# Computational notebook: a minibinder for a putative phage metallopeptidase domain

The target is the putative phage metallopeptidase domain-containing protein from Katanobacteria.

Target sequence: MEFREDEKTLERVRYILKKVDMPYIKAEGLFCVKSRGSRGRAIARIYSFPRVWQLALKLTPKYVIEVISERFDKLARSDMDRVLIHELMHIPKTFSGSLVPHKCFGKRKICAKTVEVIYQEFVKNDEK

Starting binder sequence: SEEDEREIEELADELEEAMEKAGYGKRPAAILVVAKKIVVSKAPSAEEAKEMLRKLIKAVRKLQ

Here is the predicted structure of the unmutated complex.
């Protein structure tokens, strides 16, 4: 598997953040990478930067969004934005370095319906 | 310099090996790309970048 910095996707993520209600997400704490050679169905993934390294380097929490080139690059722009919003929804309001699961207390916190609500907010604000 | 860039890359490879030994699975390279970017952006010199990478390596090895 190969991984590279993905500055273009990061720029898109930062643009989306200007248009959705996620003020707790610190843009300087976000990174994007692009991968090739992944197995499975995933289009993107999100990681927390390891806490041991945050402590070693005295860093605030960081998050990494990976987009899988073979599946992500084929998407229409609107679907790319939905995928990126999905990953951003894993970032907790505390920006603590933890990750919000898809389900919490039996309720779906991150699913197509909840992503679409935020996506429509983005579209509405992007038209202005 | 090219020599500094090569030495930084060698430390990054050593870090990747330490991550794999510590059980970070098949995805340590994604995190490594970010670690390298953070180190390069925060370090005021190549020597500080190398020292930061050595700290990361040491930290990962202590978890084993």
């Amino acid at each position: 598997m190969e991984f590279r910095e993905d500055e273009k996707t990061l720029e898109r993520v930062r643009y989306i953040l200007k248009k959705v209600d996620m003020p707790y997400i610190k843009a300087e704490g976000l990174f994007c990478v692009k991968s090739r050679g992944s197995r499975g169905r995933a289009i993107a993934r999100i990681y927390s930067f390891p806490r041991v390294w945050q402590l070693a380097l005295k860093l605030t929490p960081k998050y990494v969004i990976e987009v899988i080139s073979e599946r992500f690059d084929k998407l229409a722009r609107s679907d790319m934005d939905r995928v990126l919003i999905h990953e951003l929804m894993h970032i907790p309001k505390t920006f603590s370095g933890s990750l919000v699961p898809h389900k919490c207390f039996g309720k779906r916190k991150i699913c197509a319906k909840t992503v679409e609500v935020i996506y429509q907010e983005f579209v509405k604000n992007d038209e202005k | 310099s090219e020599e500094d860039e090569r030495e930084i890359e060698e430390l990054a490879d050593e870090l990747e090996e330490a991550m794999e030994k510590a059980g970070y699975g098949k995805r340590p390279a994604a995190i490594l790309v970010v670690a390298k970017k953070i180190v390069v952006s925060k370090a005021p010199s190549a020597e500080e970048a190398k020292e930061m990478l050595r700290k990361l390596i040491k930290a990962v090895r202590k978890l084993q």

What is said here about structure and binding is computational inference, not observation.

## Candidate 1: L15Y

The starting design serves as the first template. Its residue L15 sits in the binder's first helix, where the aliphatic side chain packs against the target's W53. The substitution L15Y puts a larger aromatic ring with a hydroxyl group in that place.

Judged against the template, the L15Y variant's predicted hold on the target is much looser. The model does not settle on a dependable placement for Y15, so no new contacts can be read from it. A plausible reason is that tyrosine is too bulky for the space beside W53. The template stays as it was.

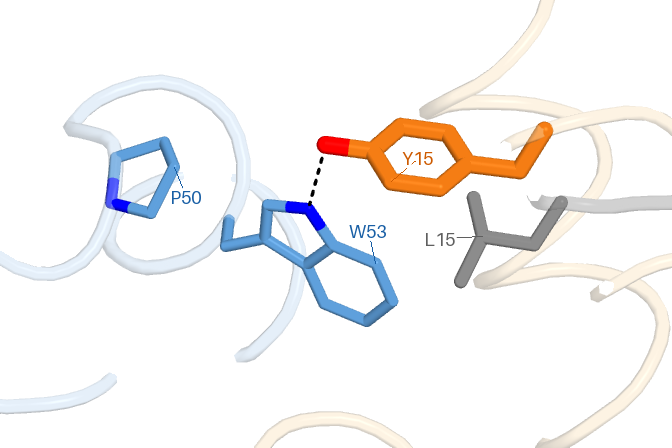
Close-up of L15Y, with the old side chain in gray, the new one in orange and target residues P50 and W53 in blue. In every panel, a dashed line is a polar contact in that particular model; only those that persist from model to model count as bonds in the text.

## Candidate 2: A29G

A29 opens the binder's second helix, and its methyl group packs on the target's F3. The substitution A29G removes that methyl, leaving no side chain at all.

Put A29G into the binder, and predicted affinity for the target rises. The contacts do not advertise this: G29 only grazes F3, and the binder's R27 loses its own packing on F3. One inference is that the missing methyl relieves crowding and lets the backbone sit more comfortably against the target. A29G is carried forward, and the template now has glycine at 29.

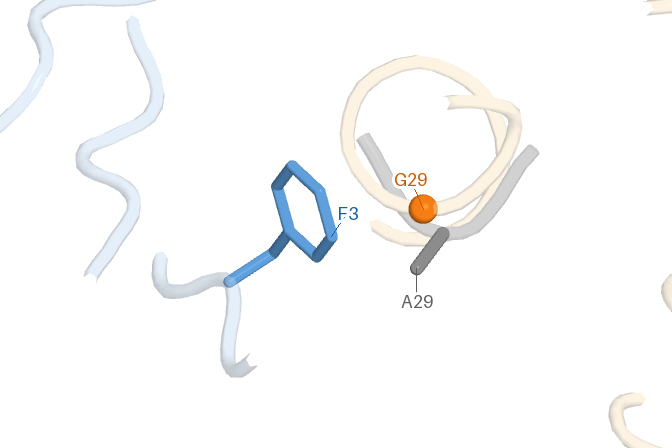
Close-up of A29G, with target residue F3.

## Candidate 3: A35W

A35 lies in the middle of the second helix, a small residue packed against the target's F49 and W53. The substitution A35W exchanges one of the smallest side chains for the largest.

The computed verdict on A35W is strongly reduced binding. W35 still packs on W53 and reaches L57, but contact with F49 is gone. Further along the helix, K37 loses F31, while I38 and K42 both lose L59. The likely reason is size: an indole where only a methyl had fitted probably pushes the helix out of place. The template keeps A35.

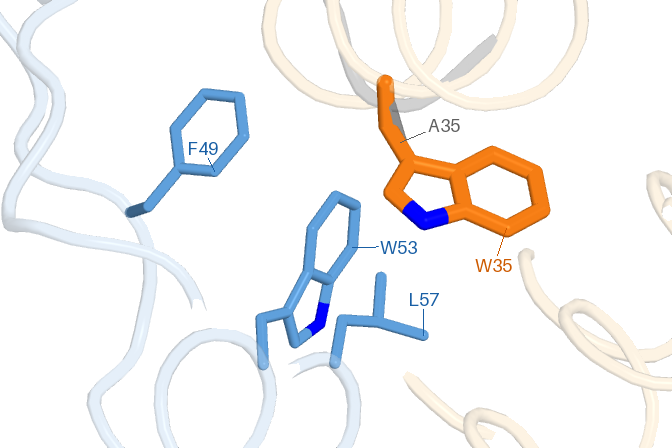
Close-up of A35W, with target residues F49, W53 and L57.

## Candidate 4: G29E

This candidate returns to position 29, where the template's glycine lightly touches the target's F3. The substitution G29E introduces a long, negatively charged side chain.

When binding to the target is assessed, the G29E variant is predicted to bind less strongly than the template. E29 does pack on F3, more fully than glycine did, but the binder's I31 loses its packing on Y47. A long side chain probably takes up room that this close approach lacks, so the extra contact does not pay for itself. Glycine stays.

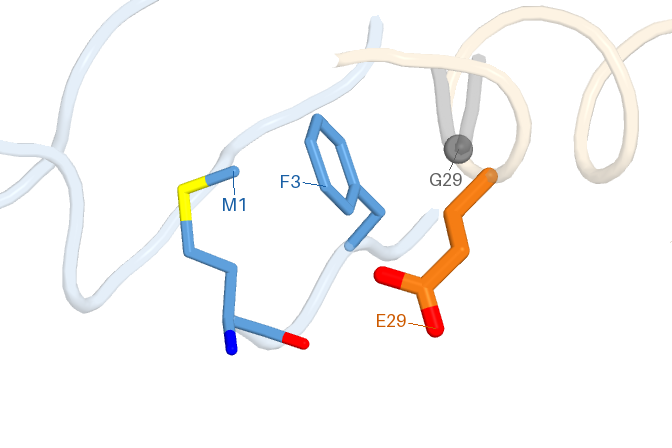
Close-up of G29E, with target residues M1 and F3.

## Candidate 5: I38F

I38, toward the end of the second helix, packs on the target's F31, F49 and L59. The substitution I38F keeps the position hydrophobic but swaps a branched aliphatic chain for a flat, larger aromatic ring.

For the I38F variant, binding to the target probably deteriorates. F38 keeps all three contacts and adds K62, and the binder's L32 gains packing on W53. Against that, V33 loses E5, A35 loses F49 and K37 loses F31. The bulkier ring may improve its own contacts at its neighbors' expense. The template keeps I38.

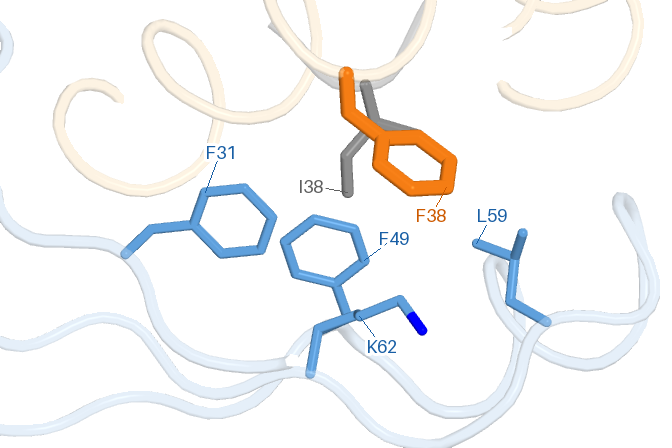
Close-up of I38F, with target residues F31, F49, L59 and K62.

## Candidate 6: Y24N

Y24 is in the loop before the second helix, with its aromatic ring packed on the target's P50. The substitution Y24N replaces it with a smaller, polar side chain.

With Y24N in place, affinity for the target will probably stay about where it was. N24 has no lasting contact with the target, so the packing on P50 is lost without a clear predicted penalty. That contact probably contributes little in this template. Y24 is retained, since the change brings no gain.

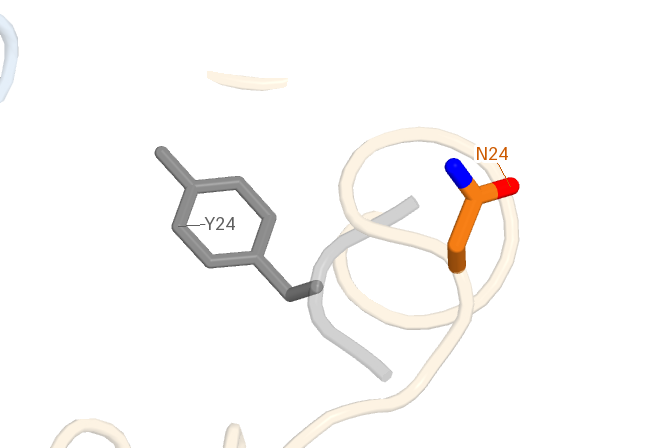
Close-up of Y24N, with the old binder laid onto the new pose and no target residue close enough to be drawn.

## Candidate 7: V34D

V34 faces the target from the second helix and packs on F31, F49 and V64, a wholly nonpolar set of neighbors. The substitution V34D is similar in size but carries a negative charge.

Judged against the template, the V34D variant's predicted hold is far looser. No trustworthy pose emerges, so the fate of the individual contacts is unknown. The chemistry offers a ready inference: a charged group gives up its favorable contact with water when it is buried among nonpolar side chains, and nothing in this trio compensates. V34 stays in the template.

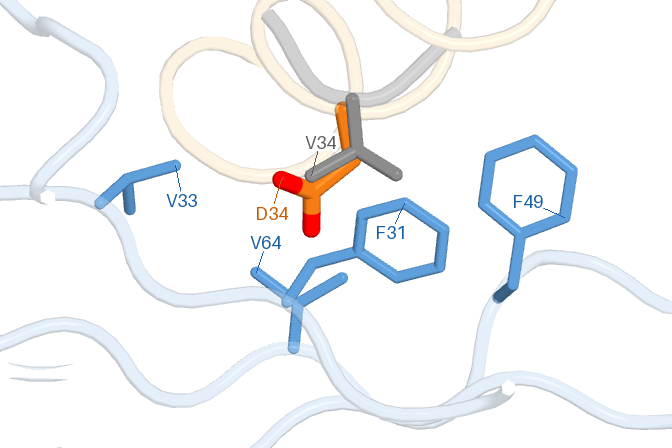
Close-up of V34D, with the variant laid onto the earlier design's pose and target residues F31, V33, F49 and V64.

## Candidate 8: A30Q

A30, next to the glycine at 29, packs its methyl group on the target's F3 and Y47. The substitution A30Q provides a longer side chain ending in a polar amide.

Put A30Q into the binder, and predicted affinity for the target falls. Q30 holds on to F3 and Y47 and adds the target's V33, so this is another case in which more contacts accompany a poorer result. The extra length and polarity probably suit this largely nonpolar patch less well than a compact methyl does. A30 remains.

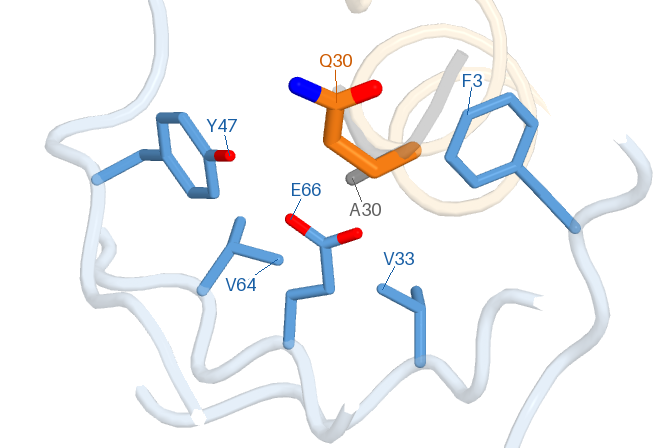
Close-up of A30Q, with target residues F3, V33, Y47, V64 and E66.

## Candidate 9: L56A

L56 is in the third helix. Its side chain packs on the target's W53 and L57, and its backbone makes a hydrogen bond to W53. The substitution L56A trims the side chain to a methyl.

The computed verdict on L56A is greatly reduced binding. A56 still packs on W53, but L57 is no longer covered and the backbone hydrogen bond disappears. The binder's A30 also loses Y47. The simplest inference is that alanine is too short to fill the space between W53 and L57. The template keeps L56.

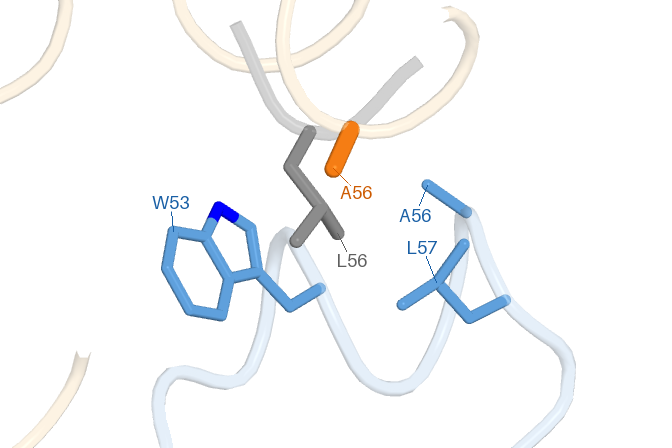
Close-up of L56A, with target residues W53, A56 and L57.

## Candidate 10: L15V

Back in the first helix, the template's L15 packs on the target's W53. The substitution L15V keeps an aliphatic side chain but makes it shorter.

When binding to the target is assessed, the L15V variant is predicted to bind about as strongly as the template. V15 still packs on W53. Valine is slightly smaller than leucine yet just as nonpolar, which probably explains why it is tolerated where the bulkier tyrosine was not. With no gain to carry forward, L15 stays.

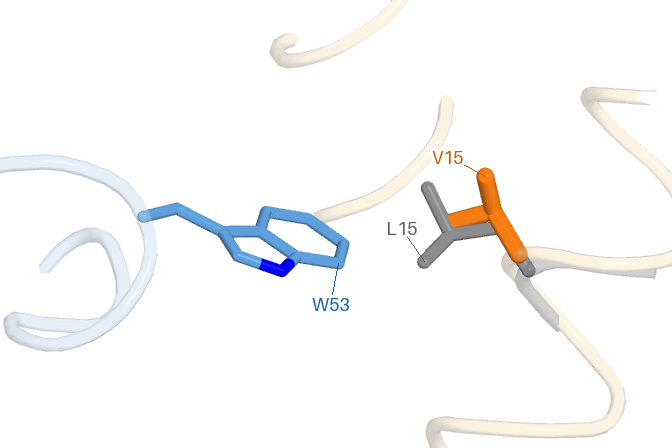
Close-up of L15V, with target residue W53.

## Candidate 11: L32G

L32 belongs to the second helix but has no lasting contact with the target. The substitution L32G removes its whole side chain.

For the L32G variant, binding to the target probably deteriorates badly. G32 also lacks a steady target contact. Elsewhere, R27 gains packing on F3, while A30 loses Y47 and L63 loses V52. These shifts do not explain so large a drop. Leucine may instead support the binder's own fold, and glycine, which is flexible, would weaken the helix there. L32 is kept.

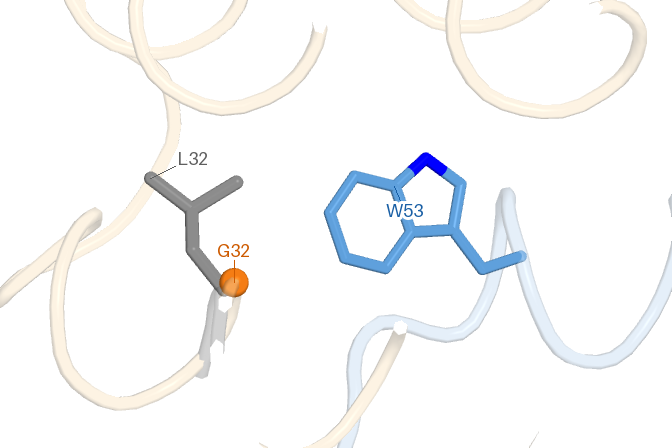
Close-up of L32G, with target residue W53.

## Candidate 12: L32V

The same residue, L32, is changed again, still without a steady target contact of its own. The substitution L32V retains a nonpolar side chain but makes it shorter and branched nearer the backbone.

With L32V, affinity for the target will probably increase. V32 just grazes W53. R27 gains packing on F3 and a hydrogen bond to S38, and I31 gains V64. There are losses too: V33 gives up E5, I38 gives up L59, and the backbone of L56 gives up its hydrogen bond to W53. The trade is mixed, so the cause is uncertain; a slimmer side chain may let the helix settle slightly differently. L32V is carried forward, and the template now has G29 and V32.

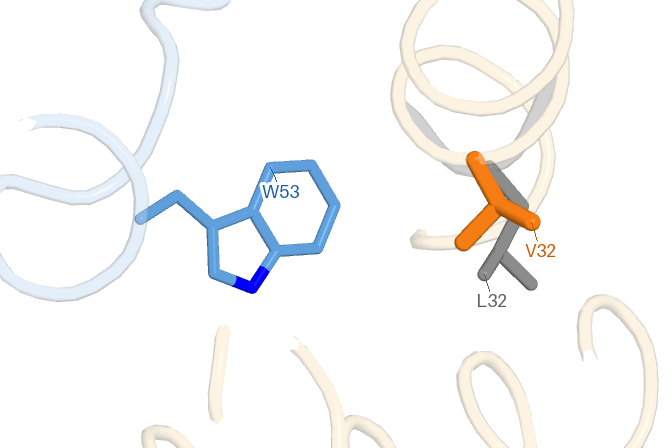
Close-up of L32V, with target residue W53.

## Candidate 13: L56G

In the updated template, L56 still packs on the target's W53 and L57. The substitution L56G goes further than alanine did, removing the side chain altogether.

Judged against the template, the L56G variant's predicted hold on the target is much looser. G56 scarcely meets W53 and no longer covers L57. The binder's M19 and I31 also lose W53, although V33 regains E5 and I38 regains L59. As with alanine, the likely problem is a missing hydrophobic side chain beside W53 and L57. L56 stays.

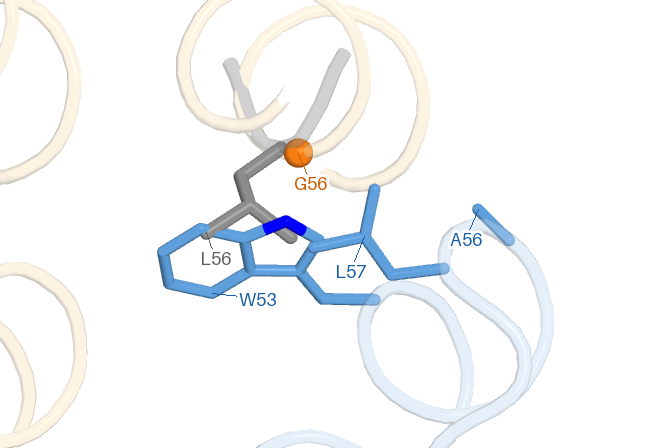
Close-up of L56G, with target residues W53, A56 and L57.

## Candidate 14: V34Y

V34 again packs on the target's F31, F49 and V64. The substitution V34Y brings a large aromatic ring with a hydroxyl, polar at its tip but uncharged.

Put V34Y into the binder, and predicted affinity for the target falls steeply. Y34 keeps all three contacts, adds K62 and makes a side-chain hydrogen bond to the backbone of E28. The binder's V33 loses R4. Since the added contacts do not rescue binding, the ring is probably too large for a site that valine fills neatly. V34 is retained.

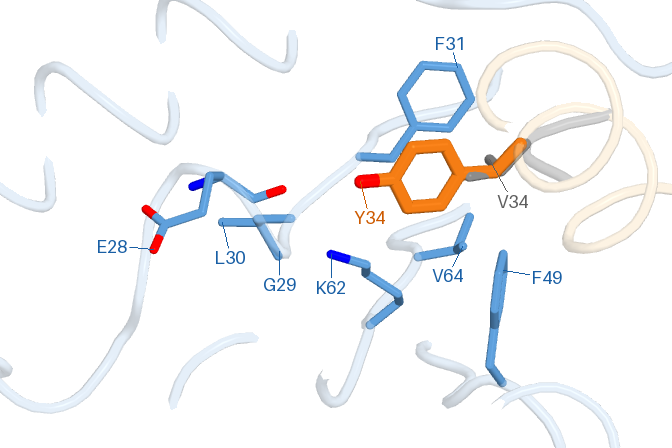
Close-up of V34Y, with target residues E28, G29, L30, F31, F49, K62 and V64.

## Candidate 15: I38L

In the current template, I38 packs on the target's F31, F49 and K62. The substitution I38L rearranges the same number of carbons into a differently branched side chain.

The computed verdict on I38L is essentially unchanged binding. L38 keeps only K62. The binder's V33 loses the target's V33, K37 loses F31 and K42 loses L59. So many lost contacts would suggest a weaker binder, and the contacts do not explain why none is predicted. The similar size and nonpolar character of the two residues may be part of the answer. I38 stays.

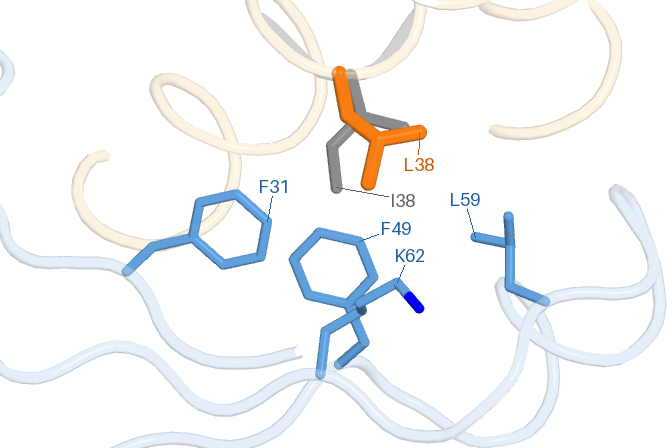
Close-up of I38L, with target residues F31, F49, L59 and K62.

## Candidate 16: G29A

G29 lightly touches the target's F3. The substitution G29A restores the starting design's alanine, now alongside V32.

When binding to the target is assessed, the G29A variant is predicted to bind far less strongly than the template. The model gives no reliable pose for A29, so its contacts remain unknown. The direction agrees with the earlier gain from A29G, and again suggests that even a methyl is unwelcome here. G29 is kept.

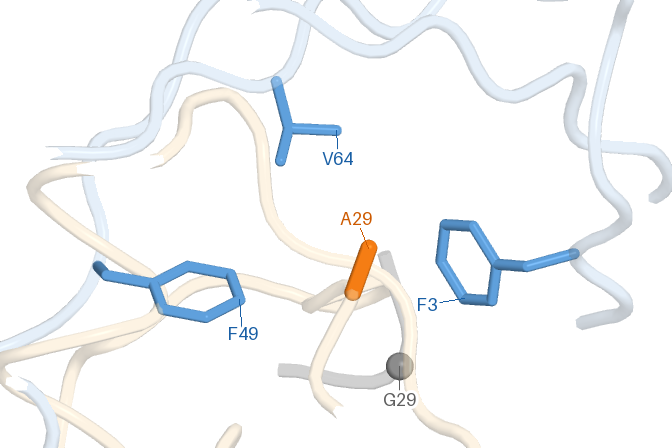
Close-up of G29A, with the variant laid onto the earlier design's pose and target residues F3, F49 and V64.

## Candidate 17: K42R

K42, near the end of the second helix, packs its long chain on the target's L59. The substitution K42R preserves the positive charge while changing the shape of the end group.

For the K42R variant, binding to the target probably persists about unchanged. R42 no longer packs on L59 and lies near K62, another positive charge, while V32 gains packing on W53. The lost packing and the nearby like charge appear to cost little, perhaps because the site is loosely held. K42 stays.

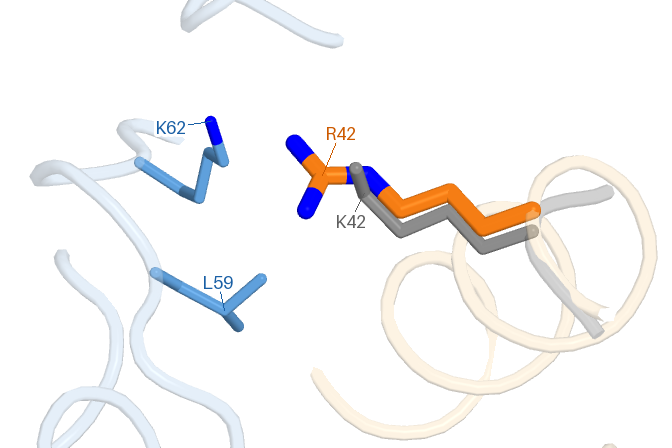
Close-up of K42R, with target residues L59 and K62.

## Candidate 18: L63W

L63, near the end of the third helix, packs on the target's V52. The substitution L63W offers a much larger aromatic surface.

With L63W, affinity for the target will probably stay about the same. W63 still packs on V52, and V32 gains W53, but R27 loses its hydrogen bond to S38 and K42 loses L59. The extra bulk seems to be accommodated here without being rewarded. The template keeps L63.

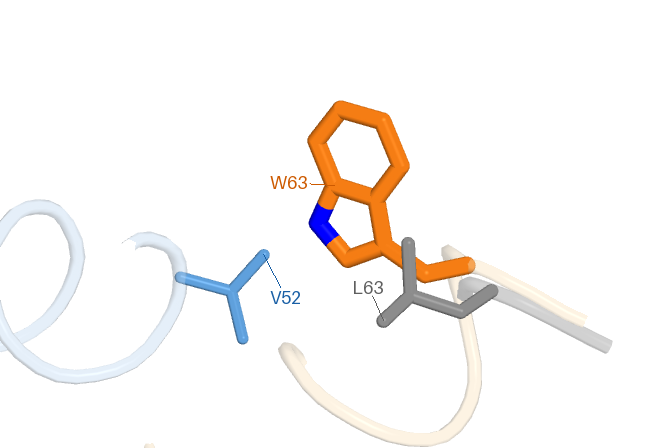
Close-up of L63W, with target residue V52.

## The design at the end of the series

The overall best is the starting design with A29G and L32V, predicted to bind far better than the start.

Final binder sequence: SEEDEREIEELADELEEAMEKAGYGKRPGAIVVVAKKIVVSKAPSAEEAKEMLRKLIKAVRKLQ

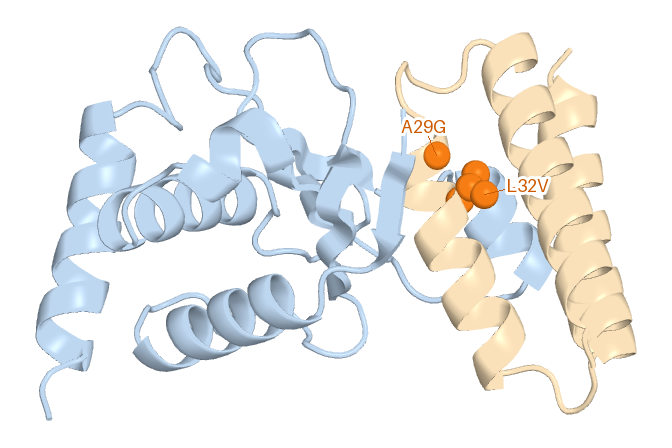
The whole final complex, with the target in pale blue, the binder in pale orange and the side chains that differ from the start as orange spheres.

## What this target wants from a binder

The predictions favor a closely fitted, mostly nonpolar interface centered on the target's W53. Binder residues L15, M19, I31, A35, L56 and V60 all pack there. Position 15 accepts leucine or valine but not tyrosine. Position 56 needs leucine's reach to cover both W53 and L57, as alanine and glycine both fall far short.

Along the second helix, fit matters more than the number of contacts. Glycine is favored at 29 over alanine and glutamate, and alanine at 30 over glutamine. Alanine at 35 is far better than tryptophan. Valine suits 34, beside the target's F31, F49 and V64, where both a charge and a large ring are predicted to be very costly. Position 38 takes isoleucine or leucine, but phenylalanine is worse. At 32, valine is preferred to leucine and glycine is poor, even though this residue hardly meets the target.

The edges are more forgiving: asparagine at 24, arginine at 42 and tryptophan at 63 change little. Charge has a place where the target offers a partner, as in the modelled salt bridges from the binder's R27 to E66 and K37 to E5, though neither residue was varied here.

What to avoid, then, is bulk in the tight parts of the second helix, charge against the nonpolar patch, and a shortened side chain at 56. An added contact is not in itself a sign of stronger predicted binding: G29E, A30Q, I38F and V34Y all gain some, and all are expected to bind less well.